The target is a DUF2185 domain-containing protein from a Chloroflexota bacterium.

Target sequence: MGSKQQRWPFPVGPDARAATTKRIVHEGHPILAVVHDIDGDWEFIDNGPLELDDLMLVHLAHIVEHYPEVIEFADLPPGWEARRVDATSDWRRSPLTVEPN

Starting nanobody, numbered sequentially along the chain: QVQLQESGGGLVQAGGSLTLSCAVSGLISRLRAMGWFRQAPGKEREFVAAIELSNGNTYYTDSVKGRFTISRDNAKNTVFLQMNSLKPEDTAVYYCAARNSRSLLGIIREKKWDYWGQGTQVTVSS

Predicted structure:
Amino acid sequence: MGSKQQRWPFPVGPDARAATTKRIVHEGHPILAVVHDIDGDWEFIDNGPLELDDLMLVHLAHIVEHYPEVIEFADLPPGWEARRVDATSDWRRSPLTVEPN
Amino acid sequence: QVQLQESGGGLVQAGGSLTLSCAVSGLISRLRAMGWFRQAPGKEREFVAAIELSNGNTYYTDSVKGRFTISRDNAKNTVFLQMNSLKPEDTAVYYCAARNSRSLLGIIREKKWDYWGQGTQVTVSS
């Protein structure tokens, strides 16, 4: 294993666990949101409804391998997200803020 | 610096209903989610329900789906848990909780919640 030279782009290691959905991992649904939460956790989700039974833990390396487009967002600060409307739309970065009602 | 105060607990017959309230004060603008956990005697504290404050999305543990509803007021000062069709197995101390993070990995893990109320007892008799 000492011959690997690839620089890992994320601020946490490739074995860090990230949240995603079974729809993304098993059914090939596109990632529509990349979230770097304030607690340092990473999430890779779509725009659909989220059920607890649909949530899935994966190593971050698994996401990068199958969805290399997320590497663009490795520099998101904690408390930020990137979202797009669909798989062919441009991404938009924004803070994760709670707006008053 | 967030303070949480539960109310609305009590004794109710099986099949009955209760509404729990959680008044929240302090630096609430940084909160991303609020929720409810419960602890029955001799058991670990377990996740019941949560609401994301930015989008209103809700999450429930399987045993309460269809019976419990989490909601909030428009001012974000109070979160409610409407509990219908109560069963003796729902007997527990119910805790309101709040967090700065909305990580879906952490939503069911009590260690990932930043602020806690003192708890309110709910007892469901048969």

All structures and outcomes here are computed predictions rather than measurements.

The first candidate is T58S+R102M+S103N+L105R, and its predicted affinity is compromised. In the starting binder, CDR3 Arg102 forms a salt bridge with target Glu81, Ser103 hydrogen-bonds to target Asp37 and Asp41, and Leu105 rests against target Arg17, Ala18, Ala19 and Leu57. CDR2 Thr58 only grazes target Leu50. The candidate has no reliable pose, and no single substitution can be blamed. The starting sequence remains the working design.

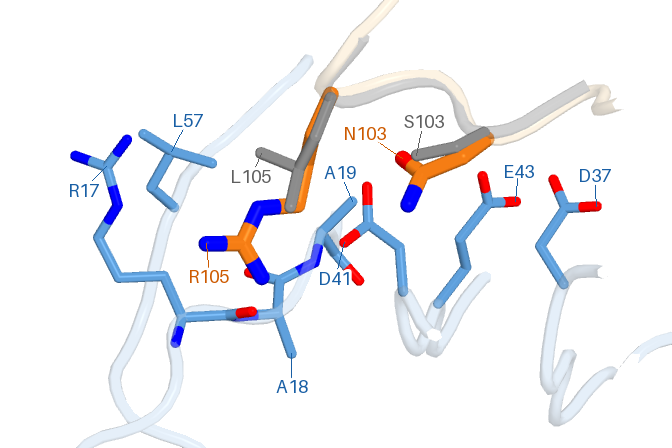
L105R and S103N, laid onto the earlier pose near target Ala19, Asp37, Asp41 and Leu57, with old side chains gray, new ones orange and target residues blue. The close-ups each come from a single predicted structure, whose polar contacts are dashed; some don't hold up in repeat predictions, and the text doesn't count them.

Following S29D, the complex shows impaired binding in the model. CDR1 Ser29 makes only marginal contact with target Val98, and the aspartate version cannot be placed with confidence. Repulsion from the acidic target, which has Glu99 next door, is a possible cause.

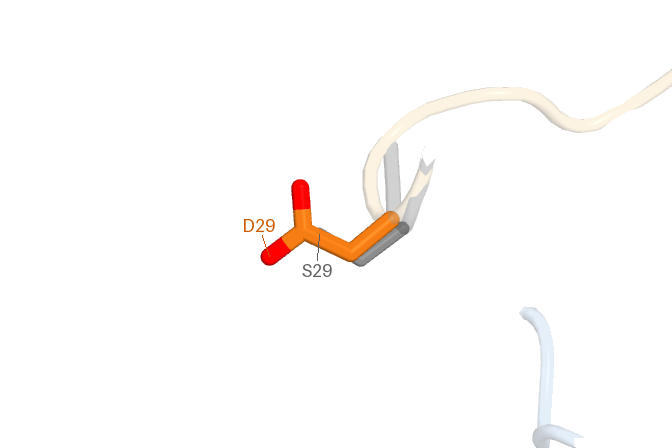
S29D, laid onto the earlier pose, with no target residue close enough to be drawn.

L105N seems to hurt predicted binding. The binder's leucine covers a largely nonpolar patch around target Ala19 and Leu57, and with asparagine no dependable pose emerges. A polar amide probably suits this surface poorly, which would also fit the earlier candidate carrying arginine here.

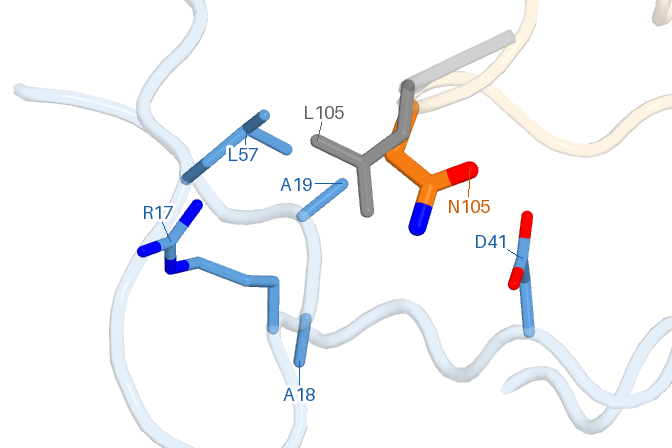
L105N beside target Arg17, Ala18, Ala19, Asp41 and Leu57.

Once N100D is in the sequence, affinity is expected to be lower. CDR3 Asn100 just brushes target Ile38, and the candidate's pose is uncertain. The side chain hardly changes shape, so the likely problem is negative charge near target Asp37 and Asp39.

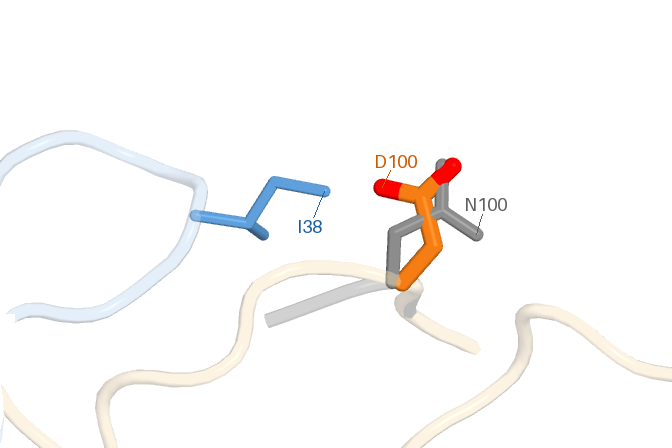
N100D, laid onto the earlier pose near target Ile38.

With S29Y+R32N+S101T+K112Q, the binder is predicted to rank above the working design, and it takes over that role. In CDR1, Tyr29 reaches farther than serine, lying against target Glu99 and hydrogen-bonding to it. Asn32 keeps arginine's hydrogen bond to the backbone of target Leu96 but gives up contact with Val98. In CDR3, Thr101 trades serine's hydrogen bonds to target Asp37 and Asp39 for packing against Ile38. Gln112 replaces lysine's salt bridges to target Asp39 and Asp41 with hydrogen bonds to Asp37 and Asp39.

The pose also shifts. Binder Arg30 gains a salt bridge to target Glu99, while binder Arg99 loses its bridge to target Asp39. Binder Arg102 and Ser103 lose their backbone hydrogen bonds to target Asp37, which the Ser103 side chain now engages. The credit belongs to the set as a whole.

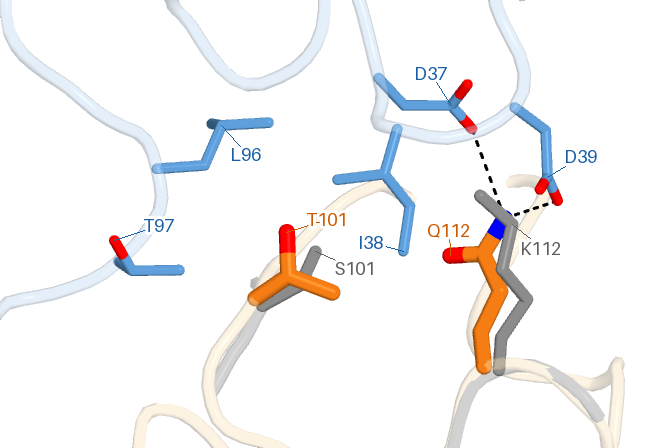
K112Q and S101T near target Asp37, Ile38 and Asp39, with the old binder laid onto the new pose.

For L104T, predicted affinity is severely compromised. CDR3 Leu104 sits against target Ile45, Leu50 and Leu55 while its backbone hydrogen-bonds to target Glu43. Threonine yields no trustworthy pose, probably because it is too small and polar to fill this hydrophobic patch.

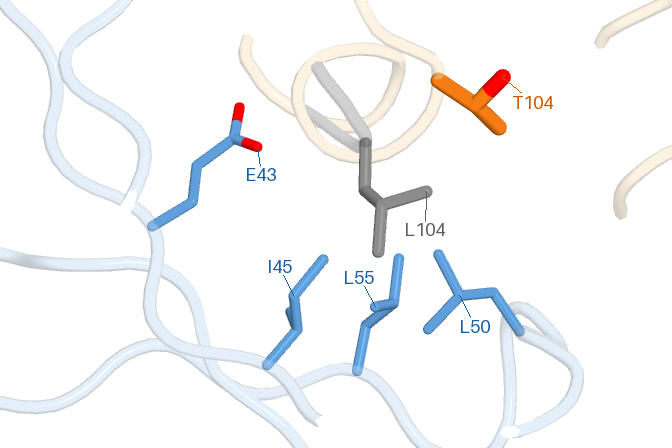
L104T among target Glu43, Ile45, Leu50 and Leu55.

Following N57D, modelled binding is strongly impaired. CDR2 Asn57 has only a glancing contact with target Gly48, and the candidate does not settle into a clear pose. That contact cannot explain so large a drop, though added negative charge may again contribute.

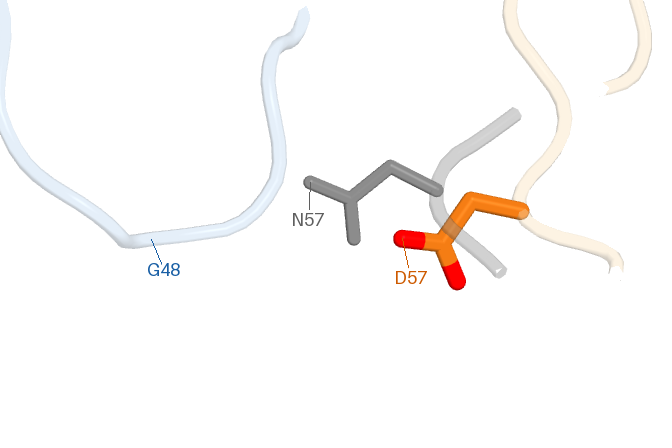
N57D beside target Gly48.

Y59D+R109N appears to hurt predicted binding badly. It removes both the packing of CDR2 Tyr59 against target Leu52 and the salt bridge from CDR3 Arg109 to target Asp41, and leaves the binder more negative. No reliable pose remains, and either substitution could be responsible.

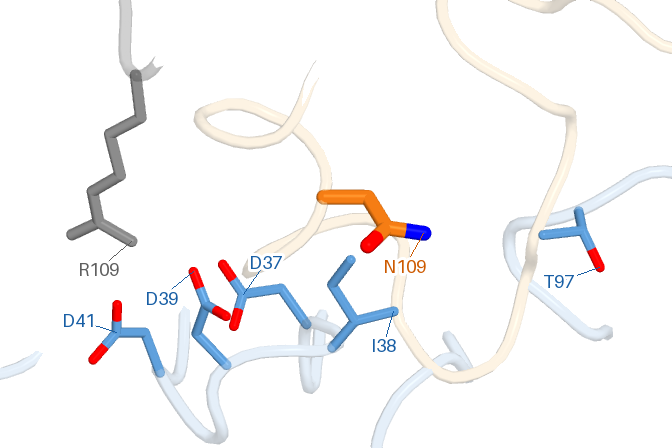
R109N, laid onto the earlier pose near target Asp37, Asp39 and Asp41.

Once L27Q+N32D is introduced, affinity is expected to be much lower. Binder Leu27 has no consistent target contact, whereas Asn32 hydrogen-bonds to the backbone of target Leu96. Aspartate lacks the amide's hydrogen-bond donor, which may matter, but the pose is uncertain and an effect of Gln27 on CDR1 shape cannot be excluded.

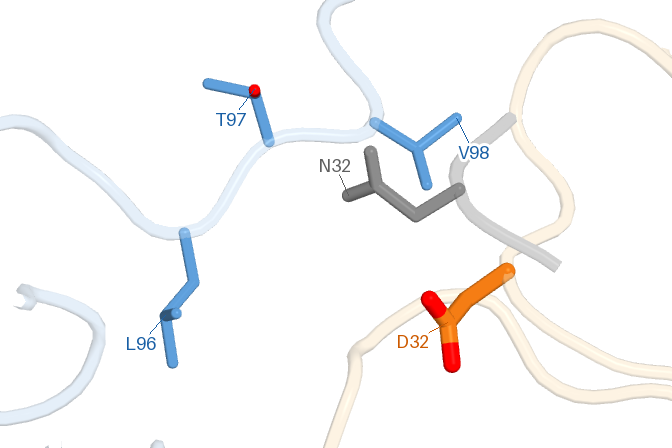
N32D beside target Leu96, Thr97 and Val98.

With N32Q+T101S+L104I+Q112K, the binder is predicted to rank far below the working design. The candidate restores the original Ser101 and Lys112, lengthens the amide that reaches target Leu96, and reshapes the side chain facing target Ile45, Leu50 and Leu55. Each substitution is chemically modest, but all alter contact residues. Without a dependable pose, their effects cannot be separated.

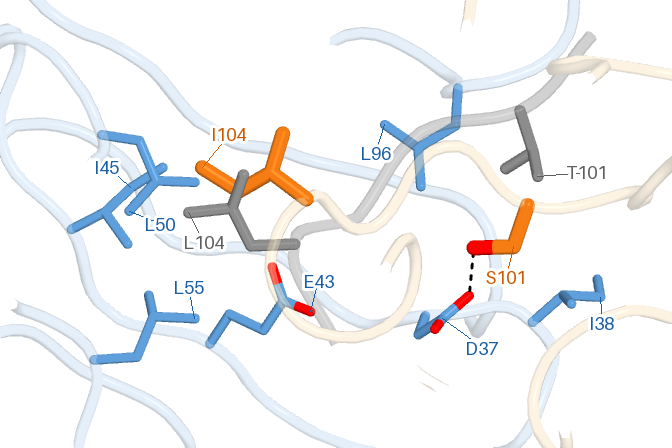
L104I and T101S with target Ile38, Ile45, Leu50 and Leu55.

For S103M+I108L, predicted affinity is heavily compromised. Binder Ser103 hydrogen-bonds to target Asp37, and Ile108 leans on target Leu52. Methionine is bulkier than serine and cannot donate that bond, making it the more obvious suspect, although the substitutions are not tested apart and the pose is unresolved.

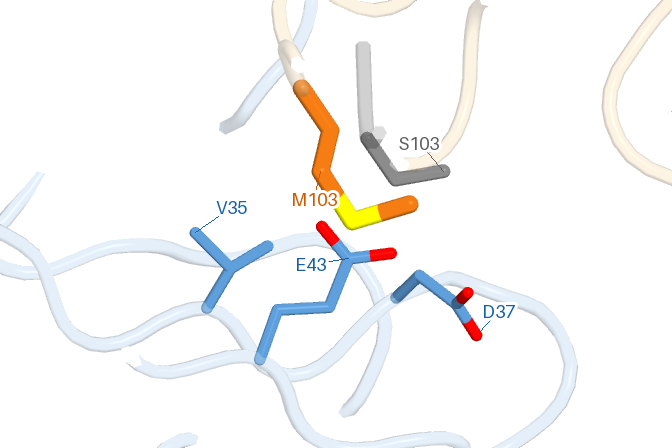
S103M beside target Val35, Asp37 and Glu43.

Following R30S, the model shows impaired binding. Binder Arg30 lies along target Glu99 and forms a salt bridge with it, and serine gives no convincing pose. The loss could reflect the missing charge, the missing contact surface of a long side chain, or both.

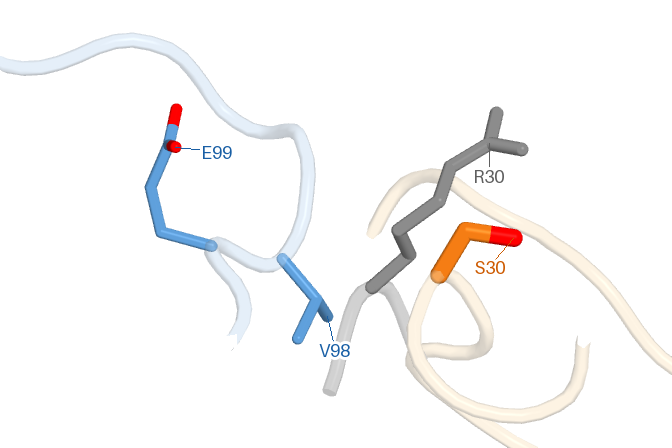
R30S near target Val98 and Glu99.

Y29H+Y59W seems to weaken predicted binding. Binder Trp59 spreads across target Leu50, Glu51 and Leu52, where tyrosine meets only Leu52, but His29 makes no lasting contact in place of tyrosine's hold on target Glu99. Binder Asn100 gains contact with target Thr97, and Thr101 leaves target Ile38. The wider CDR2 footprint apparently does not offset the losses.

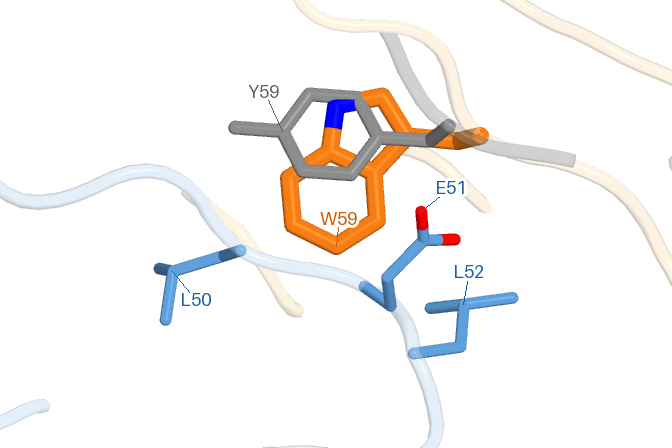
Y59W against target Leu50, Glu51 and Leu52.

Once R30P+N32M is in place, affinity is expected to fall sharply. The binder loses the side chains that bridge to target Glu99 and hydrogen-bond to target Leu96, and proline may also distort CDR1. The model finds no reliable pose to distinguish these causes.

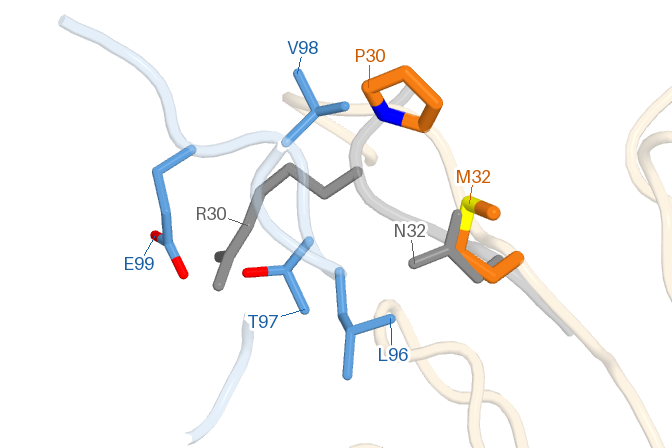
R30P and N32M along target Leu96 to Glu99.

With N100R, the binder is predicted to rank above the working design, and the substitution is carried forward. Binder Asn100 only skims target Leu96 and Thr97, whereas arginine reaches the target's C-terminal Asn101 and hydrogen-bonds to it. This comes despite lost packing of binder Arg30 on target Glu99 and binder Ile108 on target Leu52. Reach and positive charge probably both help, consistent with the drop for aspartate here.

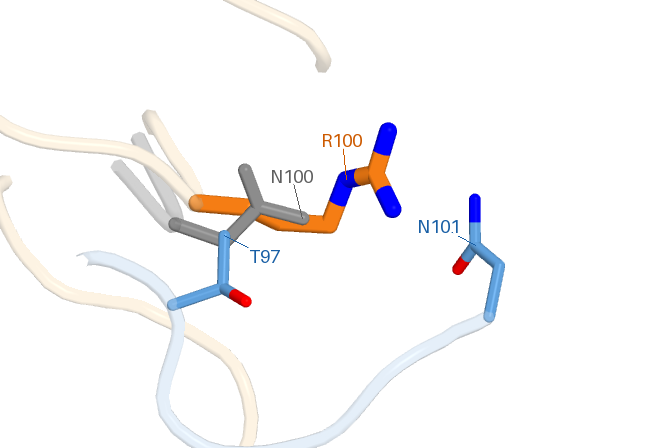
N100R with target Thr97 and Asn101.

For R30L+L104I, predicted affinity is improved, and this candidate becomes the working design. Binder Arg30 is by now only loosely in touch with target Glu99 and Pro100, and leucine settles against the proline ring. Binder Ile104 keeps leucine's contacts with target Ile45, Leu50 and Leu55 and the backbone bond to Glu43. Binder Tyr29 gains packing on target Pro100 and a hydrogen bond to the Asn101 backbone, and binder Arg100 bonds to the target's Val98 backbone. The new contacts suggest a better grip on the target's tail, but neither substitution is isolated.

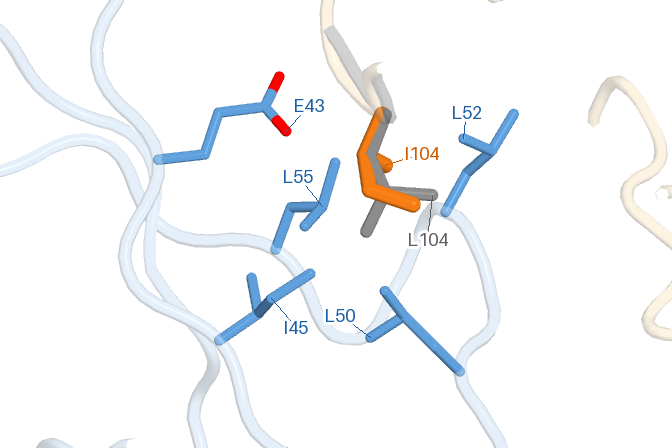
L104I among target Glu43, Ile45, Leu50, Leu52 and Leu55.

Following S103N, modelled binding is greatly impaired. Like serine, the binder's asparagine touches and hydrogen-bonds to target Asp37. Elsewhere, binder Asn32 loses its bond to target Leu96 and Leu105 leaves target Leu57, while binder Thr101 and Arg102 gain packing on target Leu96 and Glu81, respectively. The larger side chain may nudge the loops, though these changes do not clearly explain the size of the drop.

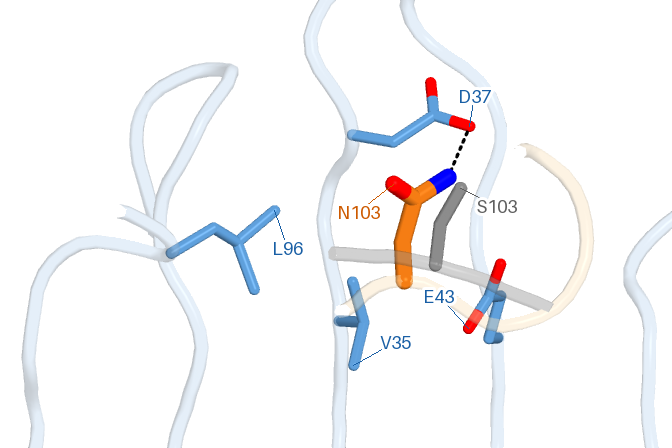
S103N near target Val35, Asp37, Glu43 and Leu96.

The best design overall carries S29Y+R30L+R32N+N100R+S101T+L104I+K112Q. It has a confidently modelled interface and is predicted to bind far better than the starting nanobody.

Final sequence: QVQLQESGGGLVQAGGSLTLSCAVSGLIYLLNAMGWFRQAPGKEREFVAAIELSNGNTYYTDSVKGRFTISRDNAKNTVFLQMNSLKPEDTAVYYCAARRTRSILGIIREKQWDYWGQGTQVTVSS

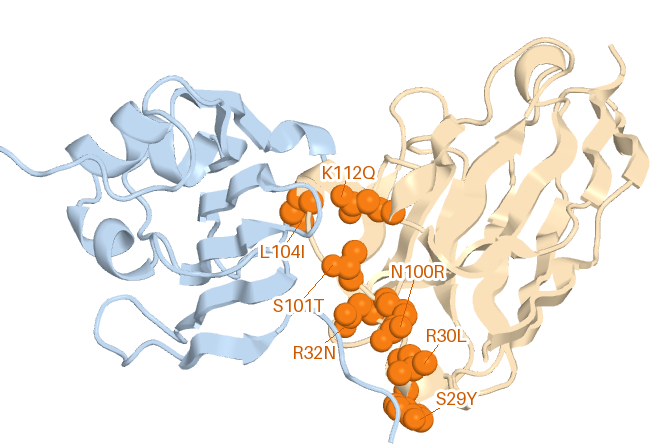
The final complex, with the target pale blue, the binder pale orange and side chains that differ from the start as orange spheres.

Against this target, the predictions favor a hydrophobic CDR3 tip: isoleucine or leucine at binder position 104 for target Ile45, Leu50 and Leu55, and Leu105 for target Ala19 and Leu57, with both backbones bonded to target Glu43. The target's acidic loop of Asp37, Asp39 and Asp41 is best met by hydrogen-bond donors and positive charge, supplied by a small Ser103, Gln112 and Arg109. Binder Arg102 pairs with target Glu81, and Tyr59 covers target Leu52.

Along the target's tail, from Leu96 to Asn101, the predictions favor binder Tyr29 and Leu30 for packing on Pro100, with Asn32 and Arg100 for hydrogen bonds to the backbone. Of these, only Arg100 shows its benefit in isolation. They disfavor polar residues at binder positions 104 and 105, larger side chains at 103, and new aspartates at the interface, even where the original residue scarcely meets the target.